Student: The target is an HTH luxR-type domain-containing protein from a Solirubrobacterales bacterium.

Target sequence: MVIADDGRRYVAANGAACLLLRLAEEEVLKLRVEDLVSPRHRSSVPELWDSFLRDGTQKGSIELAMPDGAMVEVEYSARAHIEPGRHLAIWMYPPGPLQDPEPEQPLKRRVLTAREREILAMVAMGMGSSWIAATLGVASSTVDNHMRNCLQKLGARNRAHAIVLGLVRGEIGLDLDAAA

Starting minibinder: SVEVRKVNKEELREILKEYLKDEPFITEETLDALVELIAERLKEDILVRVPEDEDIPLIVQSKGGKFLVLPSEGAQ

Modelled complex:
Amino acid sequence: MVIADDGRRYVAANGAACLLLRLAEEEVLKLRVEDLVSPRHRSSVPELWDSFLRDGTQKGSIELAMPDGAMVEVEYSARAHIEPGRHLAIWMYPPGPLQDPEPEQPLKRRVLTAREREILAMVAMGMGSSWIAATLGVASSTVDNHMRNCLQKLGARNRAHAIVLGLVRGEIGLDLDAAA
Amino acid sequence: SVEVRKVNKEELREILKEYLKDEPFITEETLDALVELIAERLKEDILVRVPEDEDIPLIVQSKGGKFLVLPSEGAQ
């Protein structure tokens, strides 16, 4: 979730946006909307922005150009004028067909083992280590070790960060319908 | 087991208000706009997984998409 001013400058970002971008909030607040848009979409930004401010809402799909060079496709929804000179946008993952556990062979960008991906997905669904251990027929310490390895391999600071990185990099996928 | 709930817009608002309570830029107007954006994008059959652990993302899903809500202190 981010807020931009009339000049397309970011004036607020939540923790999720900062984690996704791998930037501190103060760094995000130095950026403009077009700075995060991939080059192939950047030329469209001025017209889309004028349309957005005029129409009051906008939604679509966009490829974010992450500051670390990664590209992430997200769906966005935005509302203009939520307060004077403030415009809200949210980024959402598309409900696409999951490659996970697609039998496509280990790509170079996948760094987790199959067991690590399985455990990270269960953690992302809100399962605790004891529950996961019971489900997999292993000790809870084995689950904790796998999670520690996930964090290290992803460069994550905590479980929330590991879940986001796992989703962004295609290591895991989530579907609440399947979990129900 | 994972607790997954089907929610209406009002229930979604209360969940998001609690998860975003530490975000200083969230006003009532911002929260209302956020709820409207999520509900409009997701349409019907909004499913929410409310984690017991605050360091696990809240997931909001429907056929229209997924929205993740993260704790505010994740940048530290």

Tutor: Every structure and change in binding here is predicted rather than measured.

Student: Binder Gln61 touches and hydrogen-bonds to target Asp175 and Leu176, the latter at its backbone. Is it true that p.Gln61Arg would impair recognition?

Tutor: True, predicted recognition is impaired, so the starting design remains our reference. The mutant cannot be placed reliably; perhaps arginine is too long to reproduce those bonds.

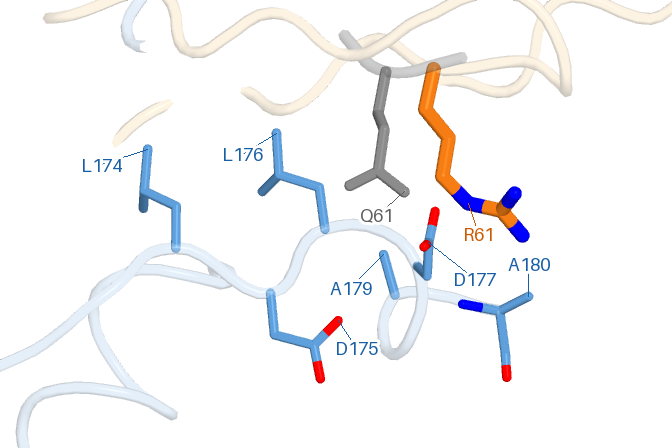
The p.Gln61Arg site, with the old side chain gray, the new one orange, and target residues including Asp175 and Leu176 blue. Each close-up shows one of several predicted models, with close polar atoms joined by dashes; the text counts only contacts that most of the models share.

Student: Binder Lys66 hydrogen-bonds to the backbone of target Leu174. Does p.Lys66Leu improve binding, or is it a liability?

Tutor: It improves predicted binding and joins the reference. Leucine makes a backbone hydrogen bond with target Tyr93 and rests against Tyr93, Pro94, Pro95 and Leu174. This largely nonpolar patch probably suits it better than a charged lysine.

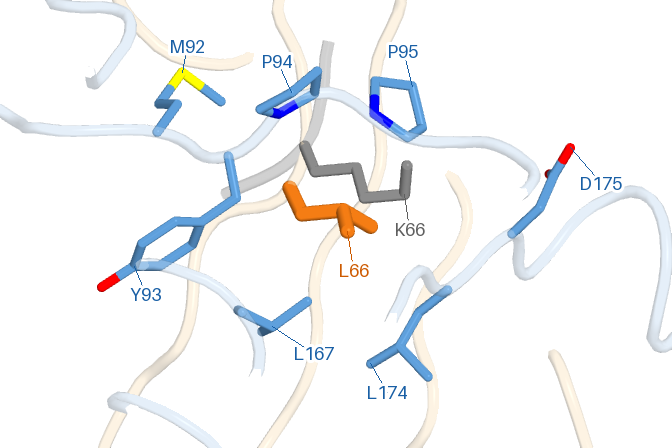
The p.Lys66Leu site with target Tyr93, Pro94, Pro95 and Leu174.

Student: Binder Asp53 forms a salt bridge with target Arg159. If p.Asp53Trp were the only difference from the reference, would binding remain the same?

Tutor: No, it is predicted to decrease sharply. No dependable bound structure emerges, but a bulky, neutral ring presumably cannot replace this loop's charge pairing.

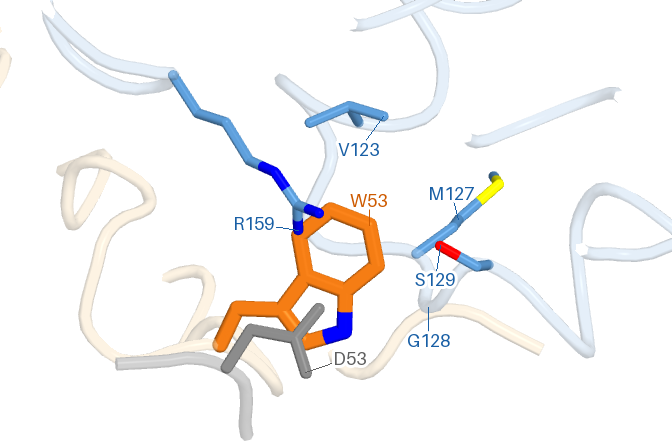
The p.Asp53Trp site with target Met127 and Arg159.

Student: Binder Gln61 contacts target Pro95, Asp175 and Leu176; binder Gly64 grazes target Met92; binder Leu66 occupies that nonpolar patch. Would p.Gln61Lys/p.Gly64Ile/p.Leu66Ile impair recognition?

Tutor: Yes, predicted recognition is severely impaired, and the mutant's placement is uncertain. Lost hydrogen bonds, a strained loop or isoleucine's different branching might contribute, but no single edit can be blamed.

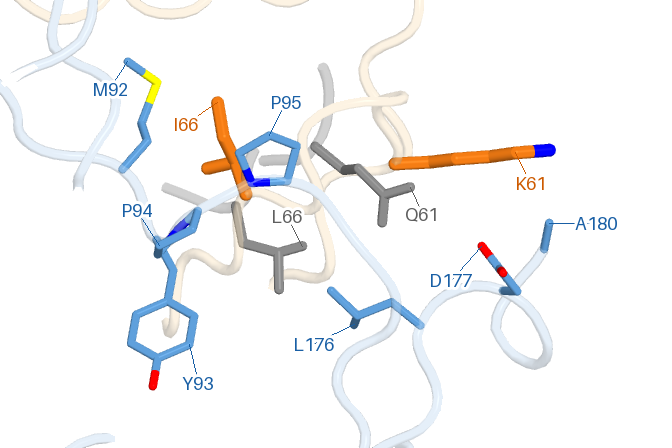
The p.Gln61Lys and p.Leu66Ile sites with target Tyr93, Pro95 and Leu176.

Student: Binder Leu47 touches target Leu176 and Asp177. Binder Arg49 touches target Met125 and Leu176 and bonds to the Met125 and Gly126 backbones. Binder Glu73 has no lasting contact. Is p.Leu47Thr/p.Arg49Tyr/p.Glu73Gln an improvement or a liability?

Tutor: It improves modelled binding, and all three edits carry forward. On the binder's second strand, Thr47 hydrogen-bonds to the backbone of target Leu176, and Tyr49 to that of Asp175 while lying against target Met125 and Leu174. Binder Gln73 stays unengaged. Securing that stretch of backbone plausibly helps, though this mutant cannot separate the edits.

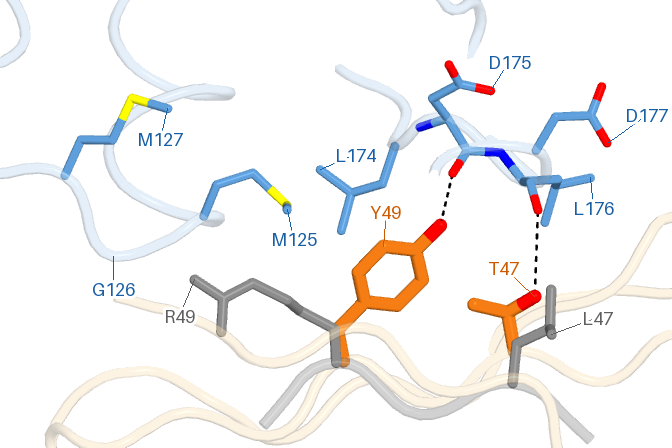
The p.Leu47Thr and p.Arg49Tyr sites with target Met125, Leu174, Asp175 and Leu176.

Student: Binder Ile56, in a loop, sits against target Gly126 and Ile163. With only p.Ile56Leu, would binding remain the same?

Tutor: No, computed binding would fall steeply. Leucine only skims target Val123, Gly126, Arg159 and Ile163. Both side chains are hydrophobic, so shape seems to matter here.

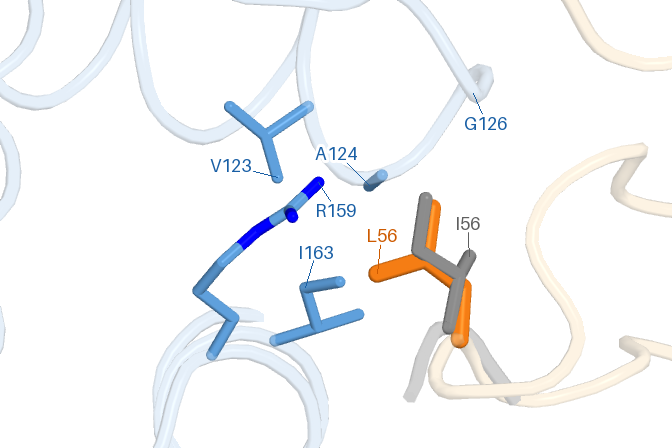
The p.Ile56Leu site with target Val123, Gly126, Arg159 and Ile163.

Student: Binder Pro71 just brushes target Gly15. The edit p.Pro71Ala would impair recognition: true?

Tutor: Not true; predicted recognition stays about steady, and the reference keeps proline. Alanine makes no persistent contact, suggesting this loop position contributes little.

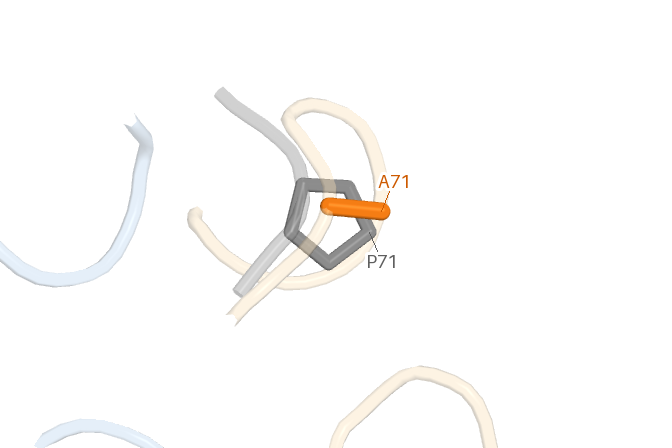
The p.Pro71Ala site, with no target residue near enough to draw.

Student: Binder Val4, on the first strand, lightly touches target Met125, Ala178 and Ala180. Does p.Val4Lys improve binding, or is it a liability?

Tutor: It's a major predicted liability. Lysine grazes target Leu176, while binder Ser1 and Tyr49 lose their hydrogen bonds to the target backbone. A long, charged side chain may unsettle the strands here.

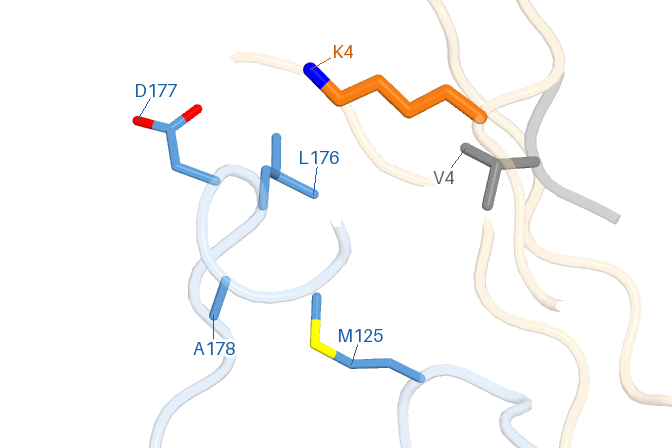
The p.Val4Lys site with target Met125, Leu176 and Ala178.

Student: Binder Ser62, on the third strand, makes glancing contact with target Pro95 and Leu176. Would p.Ser62Ala alone leave binding the same?

Tutor: No, it is expected to decrease greatly. Alanine brushes target Met92, and binder Leu42, Tyr49 and Ile59 lose interactions. Serine's own faint contacts don't explain so large an effect.

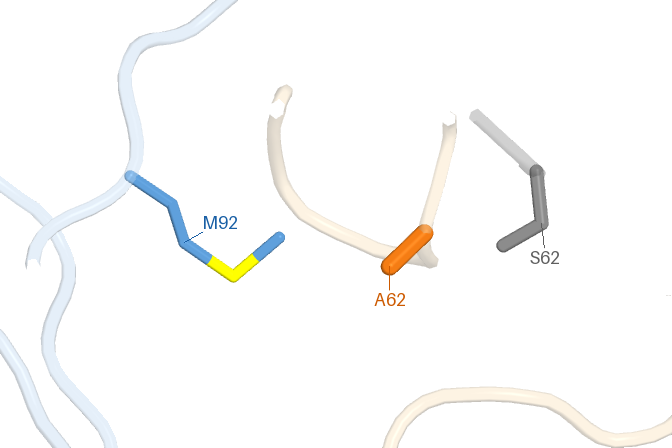
The p.Ser62Ala site with target Met92, the old binder overlaid on the new pose.

Student: Binder Leu66 now touches target Tyr93 and Leu167, keeping its backbone bond to Tyr93. Is it true that p.Leu66Tyr would impair recognition?

Tutor: True, modelled recognition suffers badly. Tyrosine contacts target Tyr93, Pro94 and Leu174, but the backbone bond disappears, as do hydrogen bonds from binder Tyr49 and Gln61. The larger ring may push the fourth strand out of alignment.

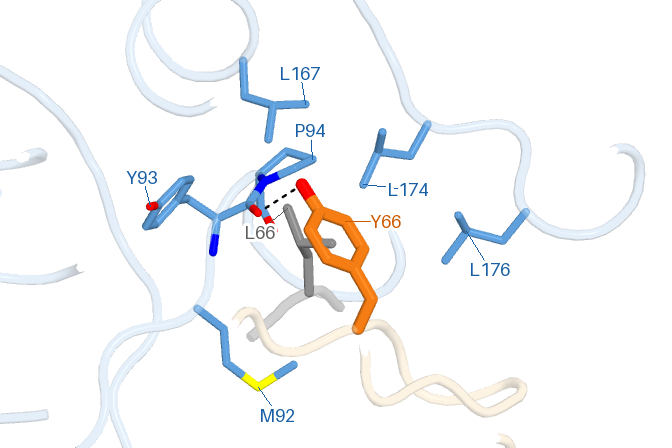
The p.Leu66Tyr site with target Tyr93, Pro94, Leu167 and Leu174.

Student: Binder Phe25, in a loop, lies against target Met1, Ala12, Ala13 and Asn14. Does p.Phe25Tyr improve binding, or is it a liability?

Tutor: It greatly improves predicted binding and enters the reference. Tyrosine contacts target Met1, Ile3, Ala12 and Asn14, and hydrogen-bonds to Asn14. Binder Val69 and Leu70 also engage that asparagine. The hydroxyl probably adds a polar anchor while the ring preserves the packing.

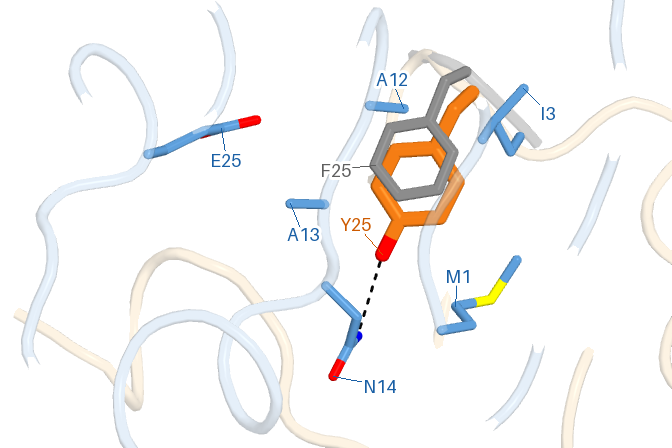
The p.Phe25Tyr site with target Met1, Ile3, Ala12 and Asn14.

Student: Binder Phe67 rests on target Ile90 and Met92. If p.Phe67Leu were the only difference, would binding remain the same?

Tutor: No, computed binding would drop sharply. Leucine hardly reaches target Ile90, Trp91 and Met92, and binder Tyr25 loses its hydrogen bond. Covering this hydrophobic strand seems to take the broader ring.

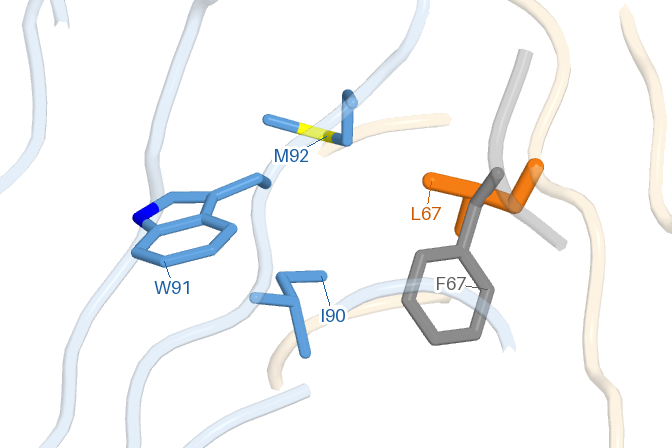
The p.Phe67Leu site with target Ile90, Trp91 and Met92.

Student: Binder Leu68 nestles among target Ala16, Val164 and Leu167. The edit p.Leu68Phe would impair recognition: true?

Tutor: True, predicted recognition is much poorer. The ring touches target Tyr93, Val164, Leu167 and Val168 but leaves Ala16, and binder Tyr25 and Thr47 lose their hydrogen bonds. Extra bulk against the target helix may shift the whole binder.

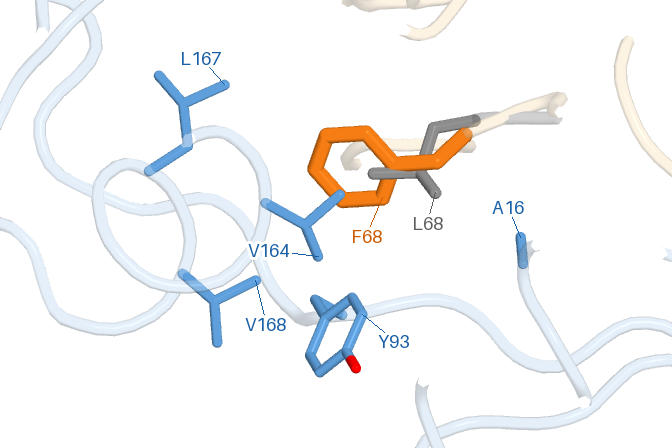
The p.Leu68Phe site with target Ala16, Tyr93, Val164 and Leu167.

Student: Binder Gln61 now touches target Pro95 and Leu176 and hydrogen-bonds to the Leu174 backbone. Is p.Gln61Glu an improvement or a liability?

Tutor: It's a large predicted liability. Glutamate retains only the contact with target Leu176. It has glutamine's shape but cannot donate a side-chain hydrogen bond. Since arginine also fares worse, the site appears to prefer a neutral donor of this length.

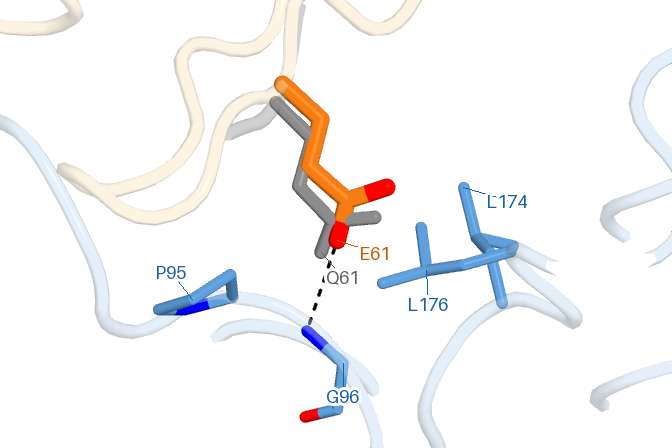
The p.Gln61Glu site with target Pro95, Leu174 and Leu176.

Student: Binder Tyr49 contacts target Met125 and Leu174 and bonds to the Asp175 backbone. With only p.Tyr49Arg, restoring the starting residue, would binding remain the same?

Tutor: No, it is predicted to decrease greatly. Arginine keeps only target Met125, and binder Ser1 and Val2 lose their backbone bonds to the target. This isolates one edit of the earlier trio: in the present reference, tyrosine matters, probably by combining ring packing with a hydrogen bond.

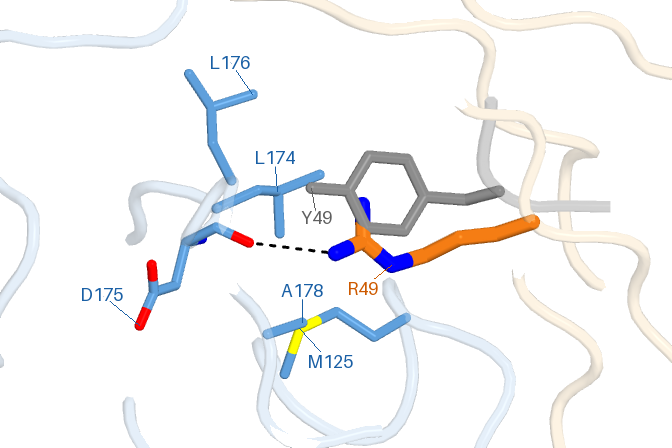
The p.Tyr49Arg site with target Met125, Leu174 and Asp175.

Student: Which design is best overall?

Tutor: The one carrying p.Phe25Tyr/p.Leu47Thr/p.Arg49Tyr/p.Lys66Leu/p.Glu73Gln. It is predicted to bind far better than the start, with a confidently modelled interface.

Final sequence: SVEVRKVNKEELREILKEYLKDEPYITEETLDALVELIAERLKEDITVYVPEDEDIPLIVQSKGGLFLVLPSQGAQ

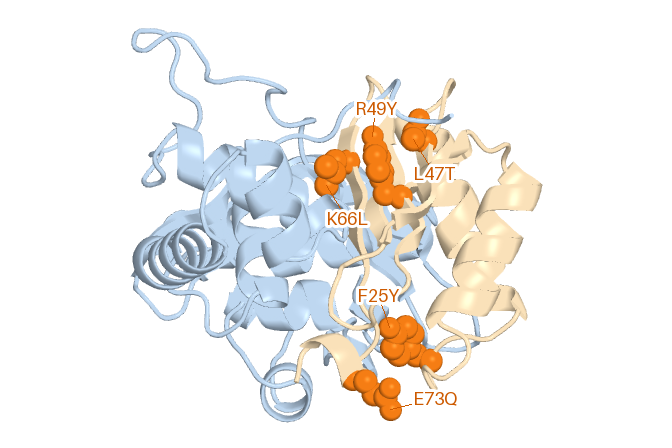
The final complex, with the target pale blue, the binder pale orange and side chains that differ from the start as orange spheres.

Student: What does this target want from a binder?

Tutor: The predictions favor closely fitted hydrophobic side chains: binder Ile56 against target Ile163, Leu66 against target Tyr93, Phe67 over target Ile90 and Met92, and Leu68 beside target Val164 and Leu167.

They also favor neutral residues that both pack and hydrogen-bond: binder Tyr25 at target Asn14, and binder Tyr49 and Gln61 along the target backbone at Asp175 and Leu174. Binder Thr47 bonds to the same stretch, though its separate value is untested. An acidic residue at binder position 53 appears to suit target Arg159.

On the binder, they argue against charge at 61, lysine at 4, arginine at 49, aromatic bulk at 53, 66 or 68, and leucine at 56 or 67. Even Ser62, with so little direct contact, is best kept.